Shaping a minibinder for a Kushneria peptidase domain

The binder covers a surface of strands and neighbouring loops, part aromatic and part charged, on a Kushneria protein containing a peptidase S24/S26A/S26B/S26C domain. It is an 83-residue minibinder that meets this surface with two helices.

Target sequence: MRVAYRMPMPTMLPRGEQDLAYNLGAERWQQFFAPHSHLTFLAEVVQDDEAIDPWQEGDWLVVDHSLSLRDGVLVVVNVDEAFYVYRYAHRINVPVLEGLDGQLWTGDLTNVEMVGVVSHRVQKMY

Starting binder: SNSNPTPAEQLKIEIARGEYRALAYKLITRANEKKDKEFKREIKEVRQKYAKSLASNDLGEVLRANREASRELNALERKYSRQ

Backbone model:
Amino acid sequence: MRVAYRMPMPTMLPRGEQDLAYNLGAERWQQFFAPHSHLTFLAEVVQDDEAIDPWQEGDWLVVDHSLSLRDGVLVVVNVDEAFYVYRYAHRINVPVLEGLDGQLWTGDLTNVEMVGVVSHRVQKMY
Amino acid sequence: SNSNPTPAEQLKIEIARGEYRALAYKLITRANEKKDKEFKREIKEVRQKYAKSLASNDLGEVLRANREASRELNALERKYSRQ
């Protein structure tokens, strides 16, 4: 599934000591979406010929470069200067990439840049 | 330089690498949207040129590499924006 880099994760700055309700909301928002904001960015699904449920073209991704590669996480990778989402997994103690359809990616992992772990998928419900 | 950066130096290295990646990924995305293979190839060449320096543990080397690589990437952006 193809994705496009859009922007760095916005930083929610406090508005002043007197706006406690806003400042608490901003802190919770920051902690939820981007606790490591300088290592987090937003990407968008731009798939033109492969739709994989529940993913839709126009869905947003929060991508965090600080998160560890663990079995079963979704990752954004750069392969030959194009960005893709795969599932990172171990098969017989060997790291592999799987498509969102569950099929093994057959490329050479030594030529893959691990861009970051997908921490959130944001889909418009309407 | 010292063999290991201090925590403060490590943070500055991470910020610099993040700034560089943001610029590089923006241009890669633009090259893909335009289906411009030559633009994409030239971006890849700049990234390969600075890959070792950006991976350094020396703050000064990383900051210099980020500045120089970003200058070259910005020049590529201007070159391919005239189309």
């Amino acid at each position: 599934m193809r994705v496009a880099y859009r922007m760095p994760m916005p930083t929610m700055l406090p508005r002043g000591e007197q706006d406690l309700a806003y400042n608490l909301g901003a802190e919770r928002w920051q902690q939820f979406f981007a606790p490591h904001s300088h290592l987090t960015f937003l990407a968008e699904v731009v798939q033109d010929d492969e739709a994989i449920d529940p993913w839709q073209e126009g869905d947003w991704l929060v991508v965090d470069h600080s998160l560890s590669l663990r079995d079963g996480v979704l990752v954004v990778v750069n392969v030959d200067e194009a960005f893709y989402v795969y599932r990172y997994a171990h098969r017989i103690n060997v790291p592999v990439l799987e498509g969102l359809d569950g099929q093994l990616w057959t490329g050479d992992l030594t030529n893959v840049e691990m861009v970051g772990v997908v921490s959130h998928r944001v889909q418009k419900m309407y | 330089s010292n063999s290991n950066p201090t925590p403060a130096e490590q943070l500055k290295i991470e910020i610099a690498r993040g700034e560089y990646r943001a610029l590089a990924y923006k241009l890669i995305t633009r090259a893909n949207e335009k289906k411009d293979k030559e633009f994409k190839r030239e971006i890849k060449e700049v990234r390969q040129k600075y890959a070792k320096s950006l991976a350094s543990n020396d703050l000064g080397e990383v900051l210099r590499a980020n500045r120089e690589a970003s200058r070259e990437l910005n020049a590529l952006e201007r070159k391919y924006s005239r189309q």

All structures are computed, and each swap's effect is inferred from the modelled interface rather than measured. Every mutant is made from the best design so far and compared with it. Swaps always name binder residues.

Q: Binder G18, in helix 1, has no steady contact with the target. What does G18Q do?

A: The predicted effect is positive, and the swap is kept. Glutamine hydrogen-bonds to the backbone of target H38 and rests against H38, L39 and F41, probably filling space that glycine left empty.

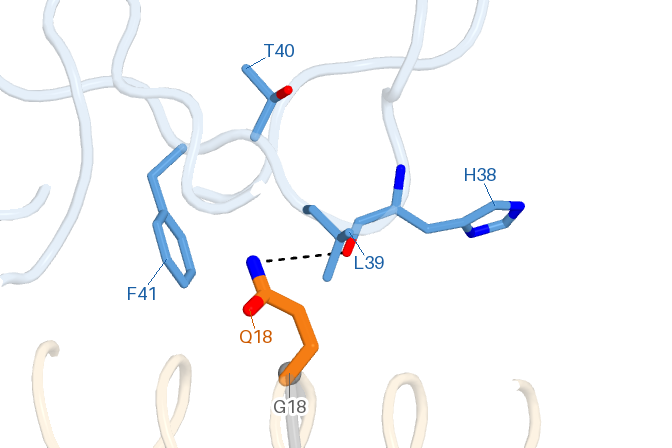
G18Q near target H38, L39 and F41, with the old side chain gray, the new one orange and target residues blue. Dashes in these pictures mark polar contacts in a single prediction; a bond that most other predictions lack is treated as absent in the text.

Q: Binder R47, in helix 2, forms salt bridges with target E81 and E113. How does R47Q fare?

A: Predicted affinity decreases sharply, and R47 stays. The mutant cannot be placed reliably on the target. Glutamine is shorter and neutral, which suggests that this acidic pair needs a positive partner.

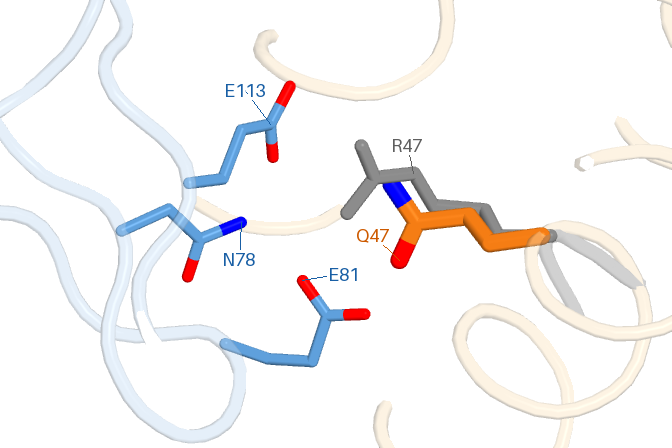
R47Q laid onto the earlier design's pose, near target E81 and E113.

Q: Binder E33, in helix 1, makes a salt bridge with target R6. What happens with E33I?

A: The swap is predicted to be very damaging and is dropped. Isoleucine only grazes R6, and binder T29 loses touch with target A4. Losing the charge pair is a likely cause.

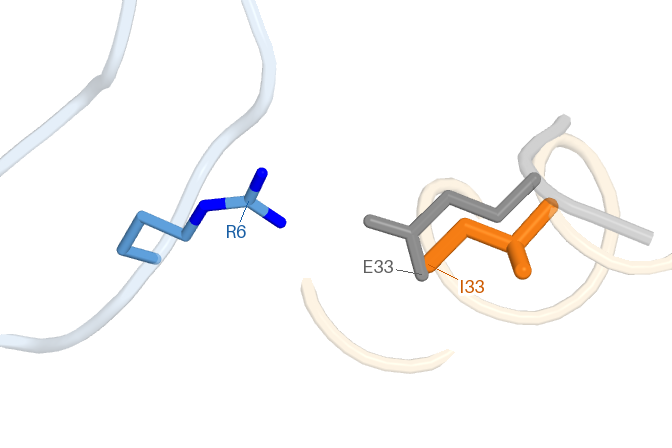
E33I beside target R6.

Q: What if E33F puts an aromatic ring in place of that same partner of target R6?

A: This mutant is a poorer predicted binder, so E33 remains. Phenylalanine finds no lasting contact, and a ring apparently cannot stand in for the negative charge.

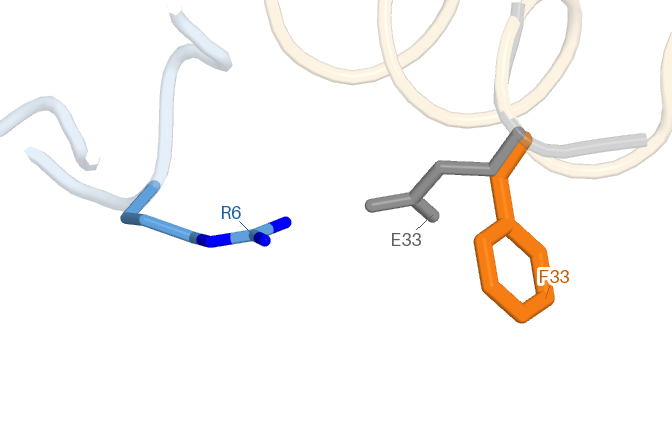
E33F beside target R6.

Q: Binder I28, in helix 1, lies against target E81 and F83. What comes of I28L?

A: The predicted effect is negative, and I28 stays. Leucine touches the same residues, so the contacts alone do not explain the result. Where the side chain branches may matter.

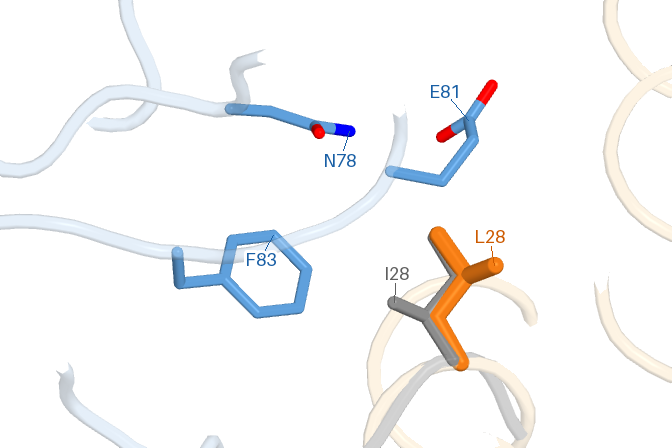
I28L near target E81 and F83.

Q: Binder Q18 meets target H38, L39 and F41 and hydrogen-bonds to the H38 backbone. How does Q18W compare?

A: It is a far poorer predicted binder, and Q18 is retained. Tryptophan keeps all those contacts and also reaches target H65. Nothing there accounts for the loss, though the rigid ring may be too bulky for a space that suits glutamine.

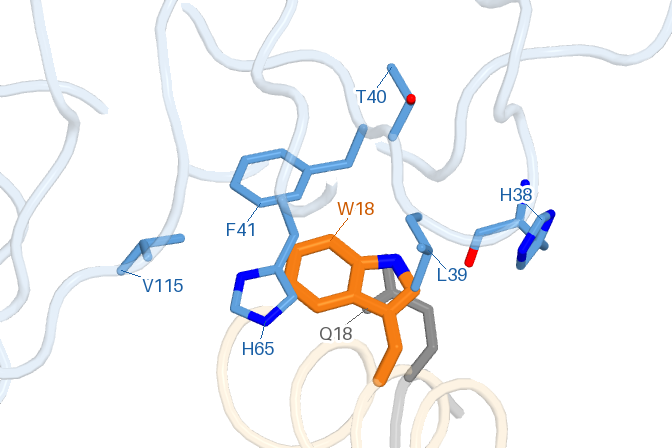
Q18W among target H38, L39, F41 and H65.

Q: Binder A22, in helix 1, only brushes target Y5 and F41. What does A22N do?

A: Predicted affinity increases, and N22 joins Q18 in the best design so far. Asparagine settles against Y5, its extra length probably turning a glancing contact into a firm one.

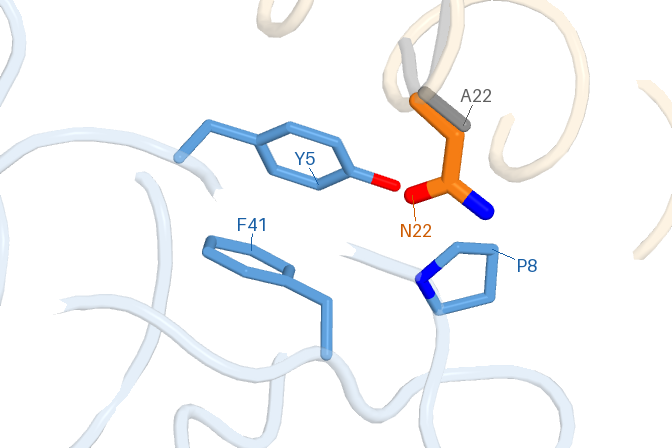
A22N near target Y5 and F41.

Q: Binder R47 pairs with target E81 and E113. What follows from R47Y?

A: The predicted effect is strongly negative, and the swap is discarded. The complex has no dependable modelled arrangement. Tyrosine is long but, like glutamine, offers the acids no positive charge.

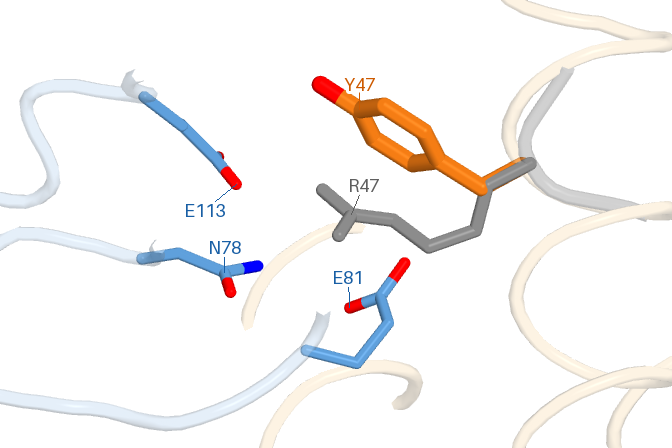
R47Y laid onto the earlier design's pose, near target E81 and E113.

Q: And R47K, at the same position facing target E81 and E113?

A: The swap is predicted to be tolerated, with about the same result, so R47 stays. Lysine preserves the salt bridges to both acids. Together, the mutants here point to positive charge on a long side chain as the requirement.

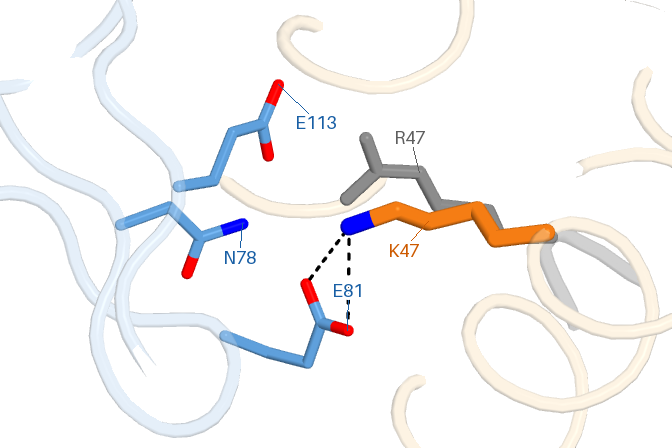
R47K near target E81 and E113.

Q: Binder T29, in helix 1, touches target A4 and hydrogen-bonds to the backbone of target Y5. What is the effect of T29N?

A: Predicted affinity decreases, and T29 remains. Asparagine only skims target A4, Y5 and R6 and loses the backbone bond, although binder N22 gains a hydrogen bond to Y5. Threonine's hydroxyl seems better placed for this strand.

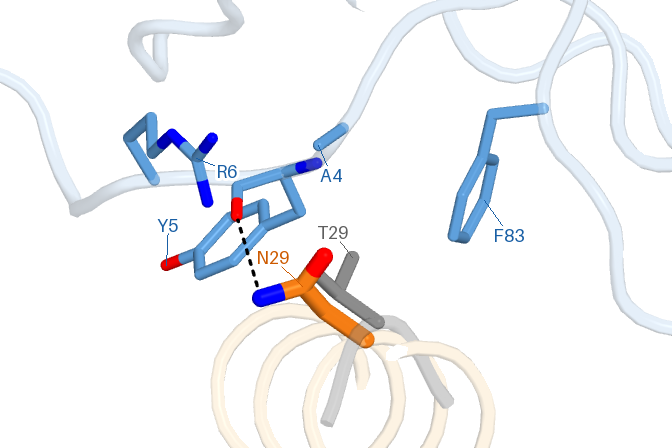
T29N beside target A4, Y5 and R6.

Q: Binder I28 rests on target E81 and F83. How does I28Y fare?

A: The mutant is a much poorer predicted binder and is set aside. Tyrosine keeps both neighbours, but the binder loses its K44 salt bridge to target D80, its R47 bridge to E81 and its T29 contact with A4. Binder E14 gains contacts with target H38 and L39, and binder Q18 with H38. The large ring may shift the binder toward that loop at the expense of the acidic patch.

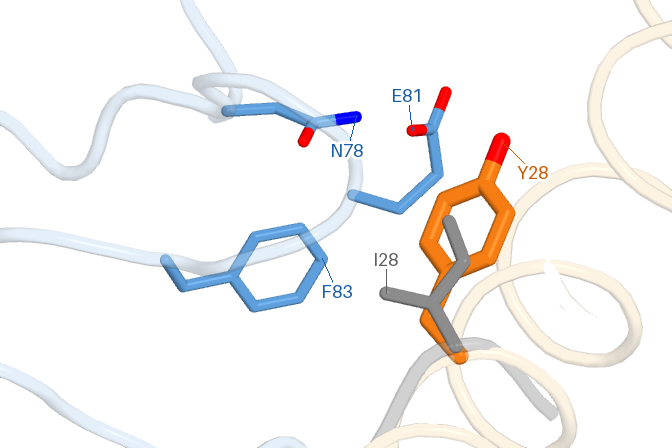
I28Y near target E81 and F83.

Q: What about a smaller side chain against target E81 and F83, with I28V?

A: This swap is predicted to be damaging, so I28 stays. Valine meets the same residues, and binder E14 picks up target L39. The contacts give no clear cause, but valine may fill the space less fully.

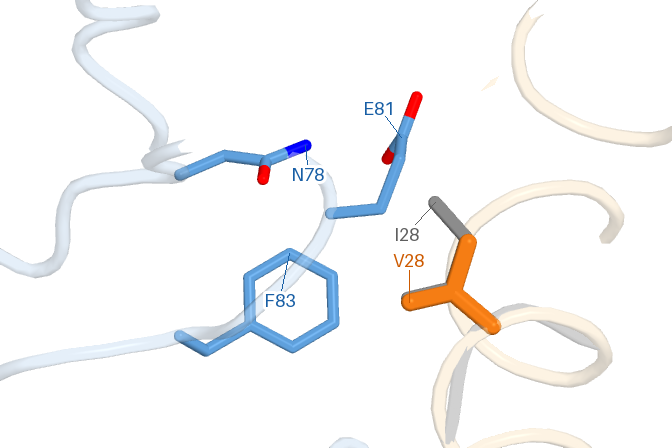
I28V near target E81 and F83.

Q: Binder Y25, in helix 1, nestles among target Y5, F41, F83, E113 and V115 and hydrogen-bonds to E113. What does Y25E do?

A: Predicted affinity decreases steeply, and Y25 is kept. The mutant's position on the target becomes uncertain. The swap removes a ring from a largely hydrophobic site and would put a negative charge near E113, and both probably hurt.

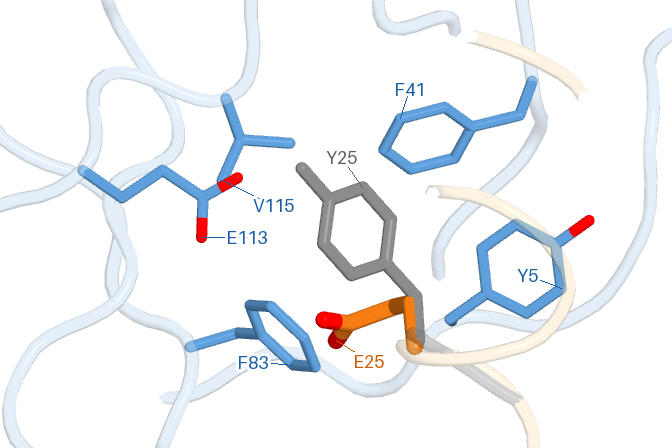
Y25E laid onto the earlier design's pose, among target Y5, F41, F83, E113 and V115.

Q: Binder T29 contacts target A4 and bonds to the target's Y5 backbone. What happens with T29F?

A: The predicted effect is strongly negative, and the swap is dropped. Phenylalanine leans on target A4 and R6, but the backbone bond disappears, as does the salt bridge from binder E33 to R6. Both replacements for threonine lose that bond, and the ring may also crowd R6.

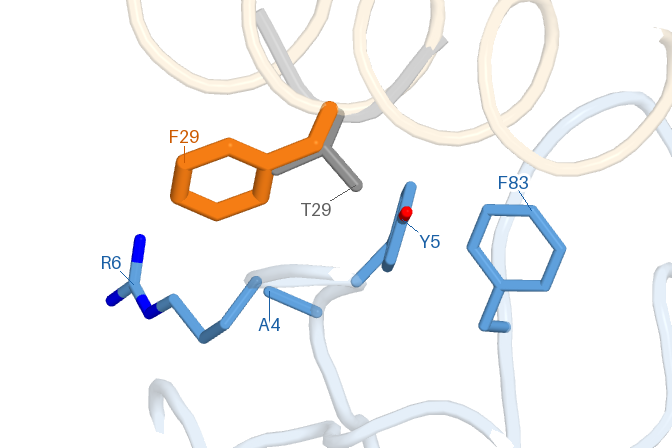
T29F beside target A4, Y5 and R6.

Q: Binder A24, in helix 1, makes no steady target contact. What comes of A24R?

A: The swap is predicted to be advantageous and is carried forward with Q18 and N22. Arginine forms a salt bridge with target E113, and binder E14 comes to rest on target L39. The long cation probably helps by reaching an acid that alanine cannot.

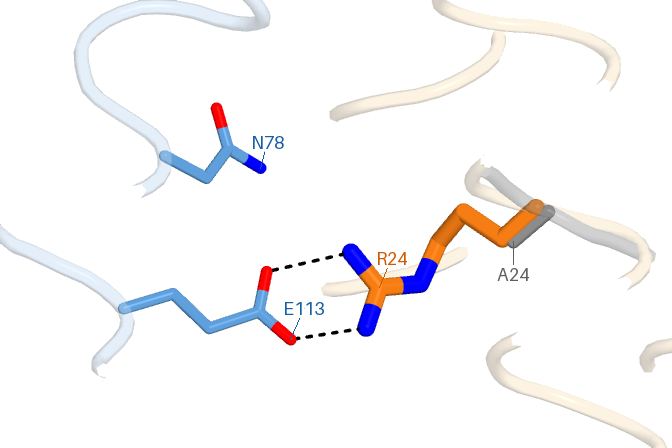
A24R near target N78 and E113.

Q: Binder E33 pairs with target R6. How does E33P compare?

A: It is a poorer predicted binder, and E33 stays. Proline holds no steady contact. Binder N32 also loses its hydrogen bond to the target's E81 backbone, binder K44 its bridge to D80, and binder Y25 its packing against E113. The missing charge is again a likely cause, and proline may disturb the helix too.

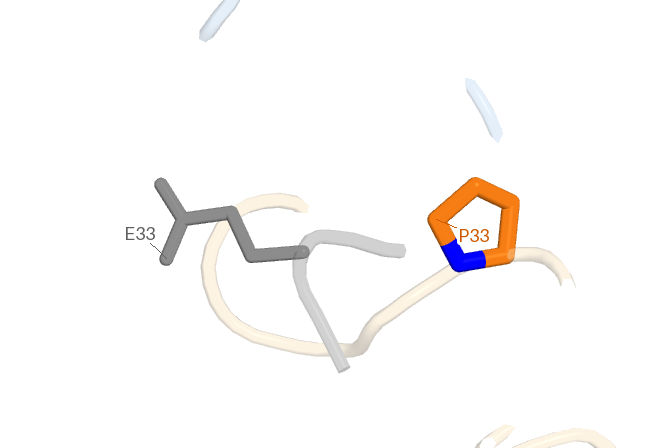
E33P with the old binder laid onto the new pose, and no target residue close enough to be drawn.

Q: Binder R24 forms a salt bridge with target E113. What does R24L do?

A: Predicted affinity decreases, so R24 is retained. Leucine, like alanine, fails to engage the target. Binder R47 loses its bridge to E113 and binder I15 its contact with target H38, while binder N22 gains a hydrogen bond to target Y5. Charge and reach, more than bulk, seem to explain arginine's advantage.

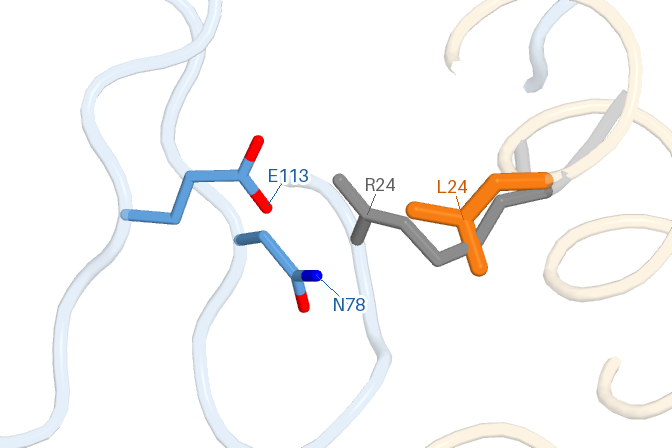
R24L near target N78 and E113.

Q: Binder I28 sits against target E81 and F83. What is the effect of I28M?

A: The predicted effect is negative, and I28 remains. Methionine keeps both neighbours and adds target N78, while binder N32 gains target A82 and binder K40 bonds to the target's D80 backbone. However, target E113 loses its packing with binder Y25 and its bridge to binder R47. Since every replacement falls short, isoleucine's particular shape probably fits best.

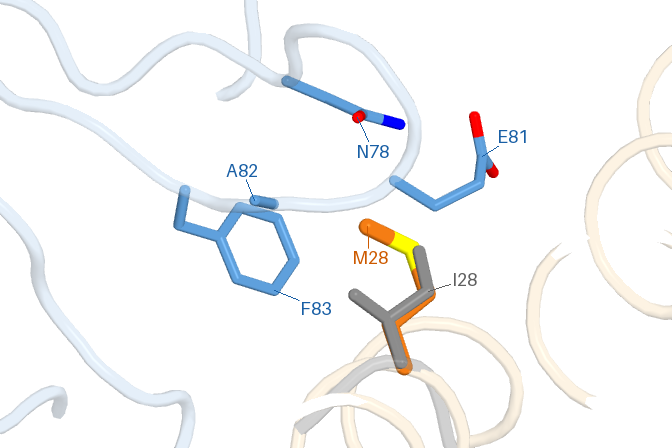
I28M near target N78, E81, A82 and F83.

The best design overall carries G18Q, A22N and A24R. It is a far better predicted binder than the start, and its interface is modelled with confidence.

Final binder: SNSNPTPAEQLKIEIARQEYRNLRYKLITRANEKKDKEFKREIKEVRQKYAKSLASNDLGEVLRANREASRELNALERKYSRQ

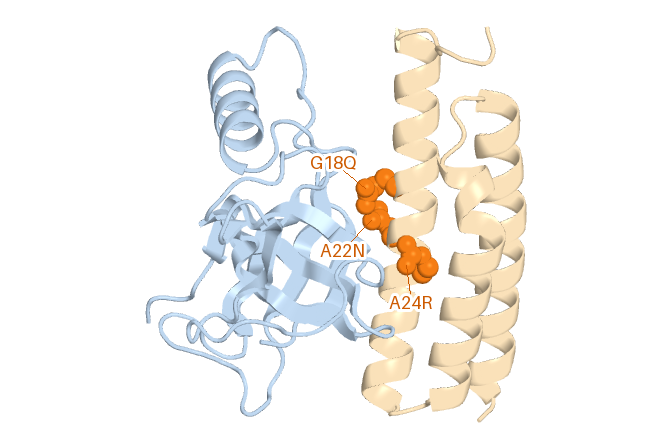
The final complex, with the target pale blue, the binder pale orange and the side chains that differ from the start as orange spheres.

The predictions favor a binder with tyrosine at 25, set among target Y5, F41, F83 and V115, and isoleucine at 28 against target E81 and F83. They favor positive charge facing the target's acids: arginine or lysine at binder position 47 for E81 and E113, and arginine at 24 for E113. Along the target strand from A4 to R6, they favor threonine at binder position 29 for the backbone hydrogen bond and glutamate at 33 for R6. Moderate polar side chains suit the remaining gaps, with glutamine at 18 beside target L39 and asparagine at 22 against target Y5.

The changes to avoid, by these predictions, are removing the charge at binder positions 24, 33 or 47, putting an acid at 25, and placing large rings at 18, 28 or 29. Even close relatives of isoleucine fall short at 28.